Engineer: What is the starting design, and how does it sit?

Analyst: It is a nanobody against a putative quinol monooxygenase from Paenibacillaceae. Structures and binding outcomes here are all computed, not measured.

Engineer: Here are the sequences, each numbered sequentially.

Target: MIIIHADLNVLPDKKEAFLEAVKPLIRASQAEKGCIRYTLMHEVGEEKLIYTFVEEWEDQAALDFHNATDHFITFDKLVPSLTSGKTMKVLTTTDTK

Nanobody: QVQLVESGGGLVQPGGRLRLSCAASGFAFSLYSMQWYRQSPGTERELVAAISGNGERTDYGDSVKGRFTISRDNAKTTVYLEMNSLKPEDTATYYCSAKLHFFRYWGRGTQVTVSS

A model of the two together, with the target as the first chain:
């Protein structure tokens, strides 16, 4: 399983556009075969516009497929215009019997 | 720190061959798709070849199909571009790129010149 936490610092004047653009991305990504989890989160009480994609993928093939989808590519092209910064943490886990 | 370091560029005759290498460090290389881009003066940077993280999928620009081969060695954290049947039109600065999710990294480029 591959876990991704991707933080995006959203520009103050772009908040509404960002949240609208994210909705179709989340819906289509959750429908992908290898998608275990795909959510957008924000810390309660945080005034900075920092939004976190929390994603869980079955394996590398599922993540590779996601990165090539039209819904991901479309949103990814918008990220530079909507955000001032980004960070990412990627974790890999193995099943235990 | 993320680093992508291209090598193997140079001057070659038309019909010649070159092998470019890109040594990567500072990130989980096997999770990233890798690409070669090229740019000639006065043009936009164009995709030459791409390879998925596990190496199972490749894609090529129309002008290089059948002549260029992208490959990767995840144990050596290195991506390669085998360039055959080189033409003057292939003259450009070649850039290595790594992409995962919203993140893209670039190398500084290596020059390939195809001339008599």
């Amino acid at each position: 399983m591959i876990i991704i936490h991707a933080d995006l610092n959203v520009l103050p004047d772009k908040k509404e556009a960002f949240l609208e653009a994210v909705k179709p991305l989340i819906r289509a990504s959750q429908a992908e075969k290898g998608c275990i989890r795909y959510t957008l989160m924000h810390e309660v009480g945080e005034e900075k516009l920092i939004y976190t994609f929390v994603e869980e993928w079955e394996d590398q093939a599922a993540l590779d497929f996601h990165n090539a989808t039209d819904h991901f590519i479309t949103f990814d092209k918008l990220v530079p215009s909507l955000t001032s910064g980004k960070t990412m943490k990627v974790l890999t886990t193995t099943d235990t019997k | 720190q993320v680093q992508l370091v291209e090598s193997g560029g140079g001057l070659v005759q038309p019909g010649g061959r070159l092998r470019l290498s890109c040594a990567a460090s500072g990130f989980a290389f096997s999770l990233y798709s890798m690409q070669w881009y090229r740019q000639s003066p006065g043009t936009e940077r164009e995709l030459v070849a791409a390879i998925s993280g596990n190496g199972e999928r490749t894609d090529y620009g129309d002008s290089v199909k059948g002549r260029f081969t992208i490959s990767r060695d995840n144990a050596k954290t290195t991506v390669y571009l085998e360039m055959n049947s080189l033409k003057p039109e292939d003259t450009a600065t070649y850039y290595c790129s790594a992409k995962l999710h919203f993140f893209r990294y670039w190398g500084r480029g290596t020059q390939v010149t195809v001339s008599s």

Analyst: The binder's CDR3 reaches between target helices and strands. Its H101 hydrogen-bonds to target E55, F102 nestles among target F53, F72 and F75, and K99 forms a salt bridge with target D76. CDR2 meets target D64, while CDR1's L31 rests on target V90.

Engineer: What affinity change is expected for H101T?

Analyst: A predicted increase, making this the parent. Threonine keeps contact with target I4 but gives up E55, F72 and M88, while binder L31 picks up target I2. Those contacts don't readily explain the gain.

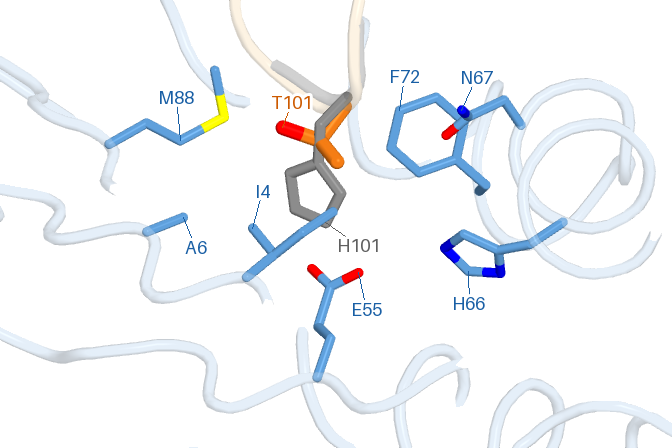
H101T near target I4, E55 and F72, with the old side chain gray, the new orange and target residues blue. Throughout, dashed lines are the polar contacts of just the one model drawn; a bond that most other predictions lack is treated as absent in the text.

Engineer: How do N54K, L100V and T101L together alter the interaction?

Analyst: It is predicted to be greatly diminished. No reliable pose emerges, so I can't say which matters: N54's backbone hydrogen bond to target D64, L100's packing against target L63 and M88, or T101's against target I4.

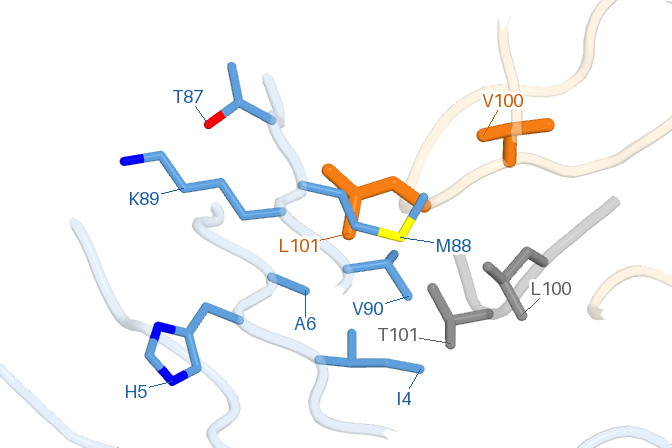
T101L and L100V near target I4 and M88, overlaid on the parent's pose.

Engineer: Does Y32V with T101V retain, exceed or fall short of the parent's binding?

Analyst: It falls far short in the prediction. V101 adds target M88, but CDR1 position 32 loses its glancing contact there, and binder L100 leaves target L63. The tyrosine may support the loops, though neither mutation is isolated.

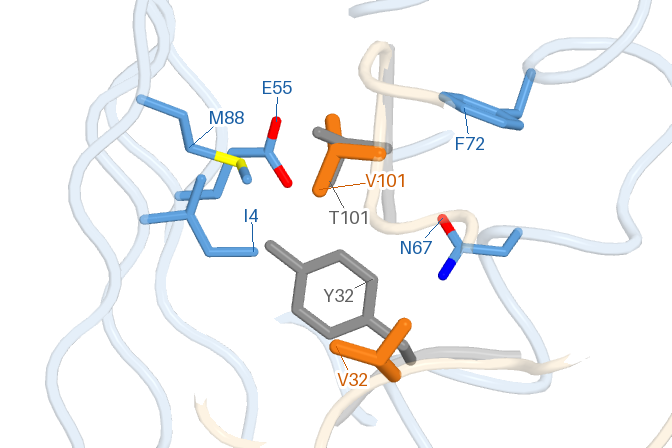
T101V and Y32V with target I4 and M88.

Engineer: Does S30N strengthen, weaken or preserve binding?

Analyst: Preserves it, by this estimate, and the parent stays. Both residues hydrogen-bond to target Q60 through the backbone, which probably makes the swap immaterial.

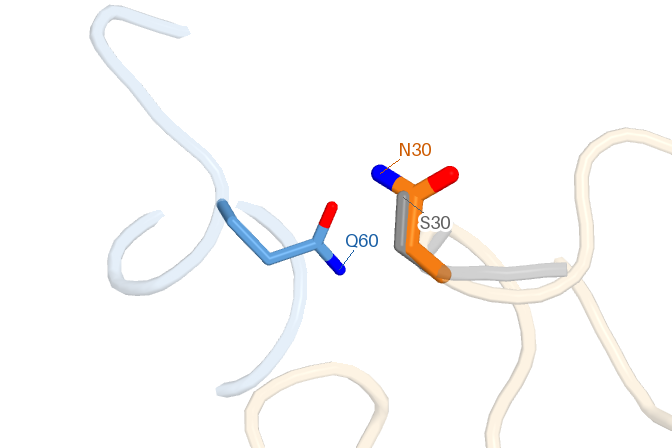
S30N beside target Q60.

Engineer: Give me a call on G53L, N54T and F102Y: keep, cut or indifferent?

Analyst: Keep all three; predicted binding improves. In CDR2, leucine adds packing against target Q60, L63 and D64 where glycine had no side chain, and threonine adds packing and another hydrogen bond to D64. Y102 loses target A6 but keeps its aromatic neighbors and hydrogen-bonds to target Y38. Any of these could contribute.

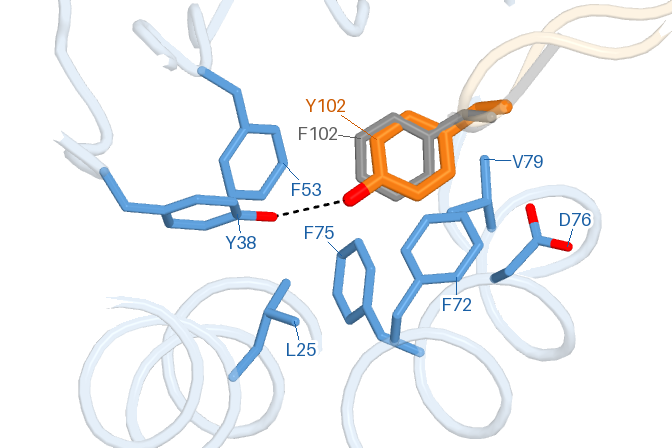
F102Y among target Y38, F53, F72 and F75.

Engineer: What is expected from S30F, L31K and F103I?

Analyst: A large decrease in predicted affinity, with no dependable pose. In the parent, S30 hydrogen-bonds to target Q60, L31 lies against target I2 and Q60, and F103 covers target K86, T87 and M88. Lost packing or a poorly accommodated charge could be responsible.

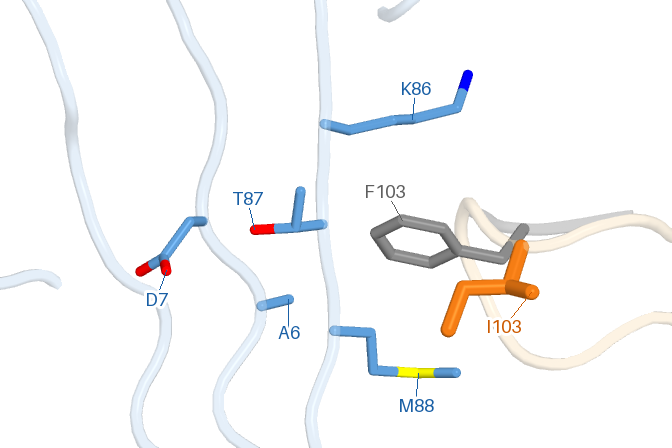
F103I near target K86, T87 and M88, overlaid on the parent's pose.

Engineer: How does E56G with T101I affect the interaction?

Analyst: The modelled interaction is enhanced, and both carry forward. Isoleucine reaches target F72 and M88 as well as I4, plausibly filling that greasy space better than threonine. Position 56 has no steady target contact either way, and binder R57 loses a salt bridge to target D64. The mutations' separate effects are unknown.

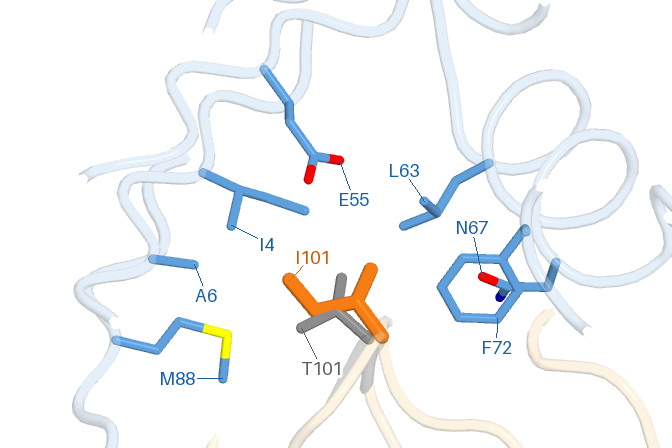
T101I with target I4, F72 and M88.

Engineer: How does S52R with I101Y compare with the parent?

Analyst: Its predicted binding falls far short. Arginine turns a hydrogen bond with target D64 into a salt bridge, and tyrosine hydrogen-bonds to target E55 while losing M88. Binder L53 loses its backbone bond to D64, and T54 its packing on target Q60. The bulkier residues may displace their neighbors.

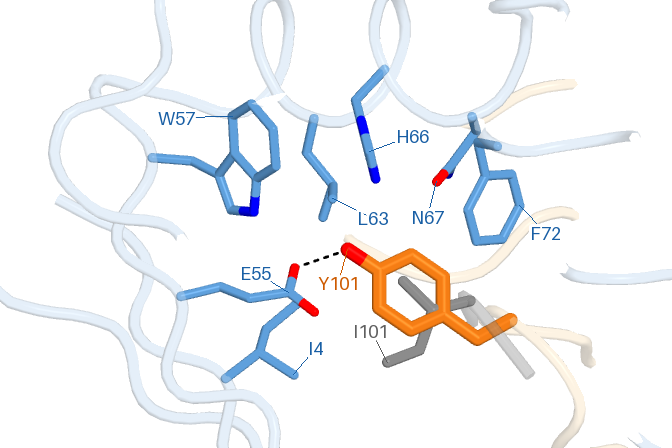
I101Y among target E55, L63, H66 and N67.

Engineer: Your best estimate for T54S, K99F and Y102F?

Analyst: They weaken binding sharply, by this estimate. Serine keeps the hydrogen bonds to target D64 but loses threonine's packing. F99 trades the salt bridge to target D76 for packing against it and F72, and F102 cannot hydrogen-bond to target Y38. The blame can't be divided.

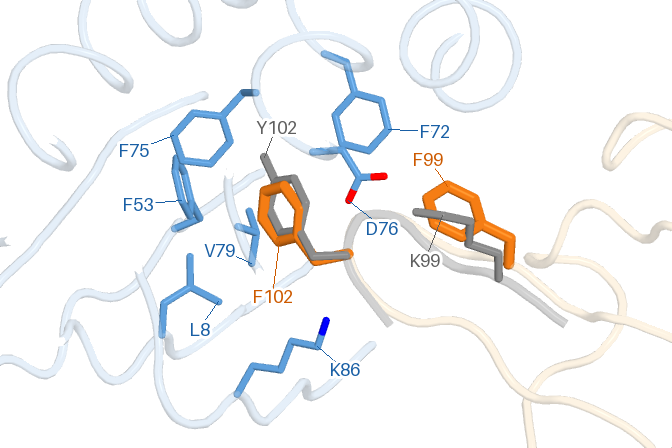
Y102F and K99F with target F53, F72 and D76.

Engineer: Keep or cut L31E with L53D?

Analyst: Cut; predicted binding is much worse, and the pose is uncertain. L31 packs against target I2, Q60 and T92, and L53 against target Q60, L63 and D64. Carboxylates probably suit these spots poorly, especially beside acidic D64.

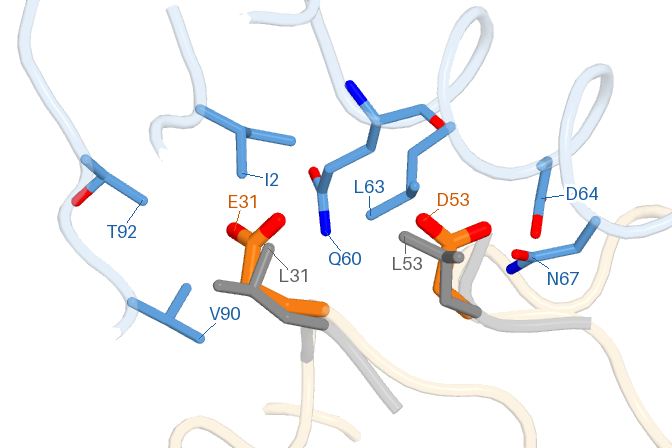
L31E and L53D near target I2, Q60 and D64, overlaid on the parent's pose.

Engineer: What affinity change is expected for S30R with F103Y?

Analyst: A large predicted decrease. Position 30 loses its backbone bond to target Q60. Of target A6, K86, T87 and M88, position 103 keeps only M88, and binder Y102 loses its bond to target Y38. This suggests the binder shifts, though either mutation could cause that.

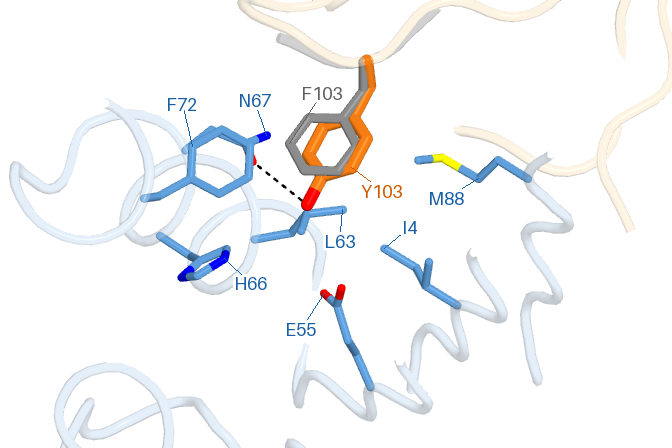
F103Y near target I4, F72 and M88, with the parent overlaid on the variant's pose.

Engineer: What do L100H, I101L and Y102F do to the interaction?

Analyst: They greatly diminish it in the prediction, leaving no trustworthy pose. They put a polar ring where leucine meets target M88 and V90, reshape the residue against target I4 and F72, and remove the hydroxyl that bonds to target Y38. No single cause is established.

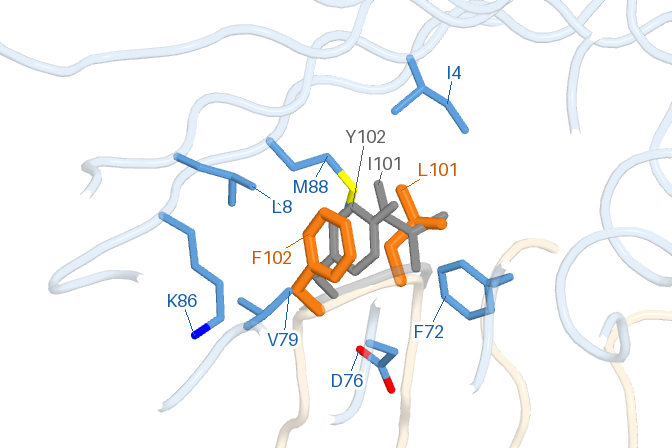
Y102F and I101L with target I4, F72 and V79.

Engineer: Does K99R retain the parent's binding?

Analyst: It is predicted to fall short. Arginine still forms the salt bridge with target D76, so the contacts don't explain the drop.

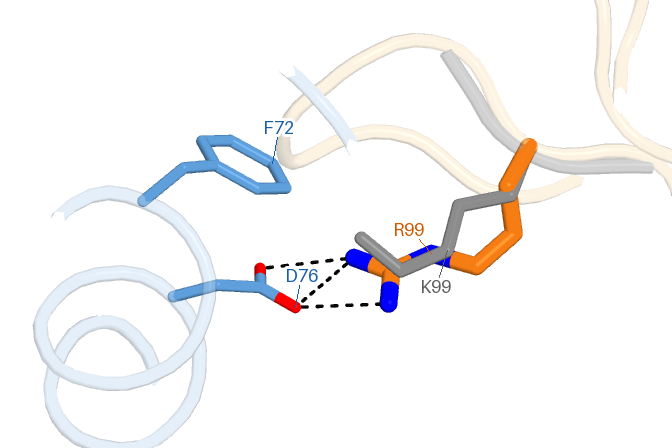
K99R beside target F72 and D76.

Engineer: Does L31K with F103L strengthen, weaken or preserve binding?

Analyst: Weakens it greatly, by this estimate, with no convincing pose. Lysine brings a charge beside target I2, and leucine replaces the ring over target K86 to M88. Both variants with L31K also change F103, so their effects stay entangled.

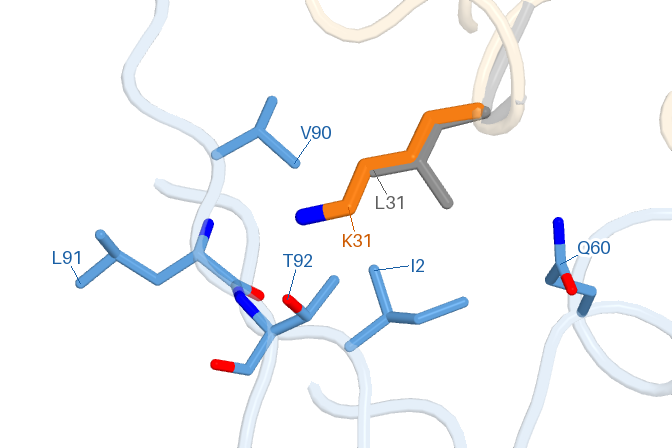
L31K near target I2, Q60 and T92, overlaid on the parent's pose.

Engineer: Your call on K99N?

Analyst: Cut; predicted binding worsens. Short, neutral asparagine loses the salt bridge to target D76, and binder L31 and I101 lose target Q60 and I4, respectively. Since arginine also does worse, lysine's shape may matter alongside its charge.

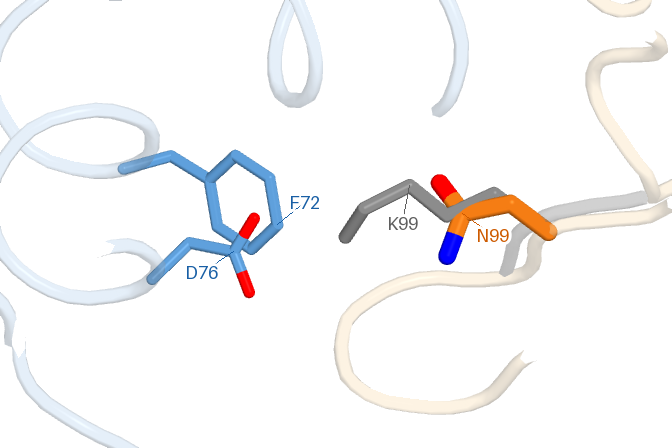
K99N beside target F72 and D76.

Engineer: And the expected affinity change for G55Y?

Analyst: A large predicted decrease. Glycine grazes target D64, whereas tyrosine finds no steady partner. Binder T54 and L100 gain target A61 and L63, respectively, so contacts offer little explanation. The CDR2 turn may need glycine's backbone freedom.

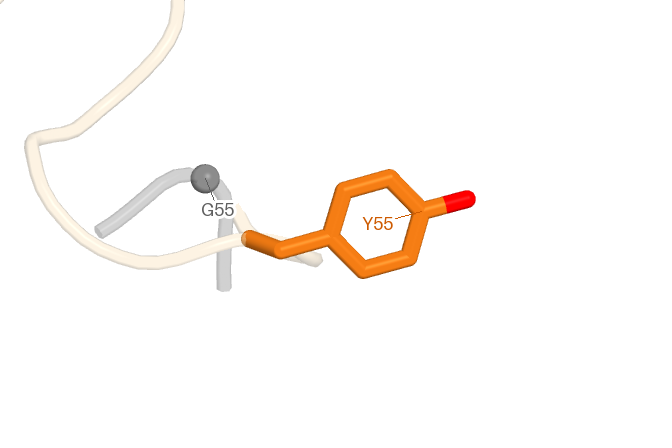
G55Y, with no target residue close enough to draw.

Engineer: Which design is best overall?

Analyst: The one carrying G53L, N54T, E56G, H101I and F102Y, predicted to bind far better than the start, with a confidently modelled interface.

Its sequence: QVQLVESGGGLVQPGGRLRLSCAASGFAFSLYSMQWYRQSPGTERELVAAISLTGGRTDYGDSVKGRFTISRDNAKTTVYLEMNSLKPEDTATYYCSAKLIYFRYWGRGTQVTVSS

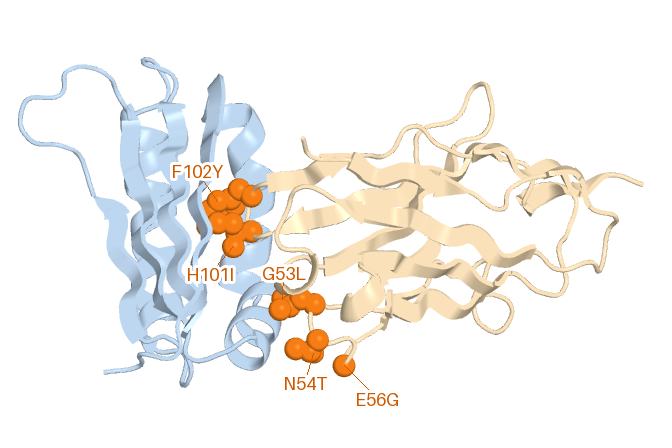
The final complex, target pale blue and binder pale orange, with side chains that differ from the start as orange spheres.

Engineer: What does this target want from a binder?

Analyst: The predictions favor a hydrophobic CDR3: L100 against target M88 and V90, I101 against target I4 and F72, Y102 in the aromatic pocket bonding to target Y38, and F103 along the target's K86 to M88 strand. Beside them, lysine at 99 is preferred for pairing with target D76. Around target Q60 and D64, they favor binder L31 and L53 for packing, small hydrogen-bonding residues at 52 and 54, and glycine at 55.

They argue against K99R, K99N and G55Y individually. Charges at binder positions 31 and 53, bulky residues at 30 and 52, tyrosine at 101 and replacing F103 also look unfavorable, though that evidence comes only from combined mutations.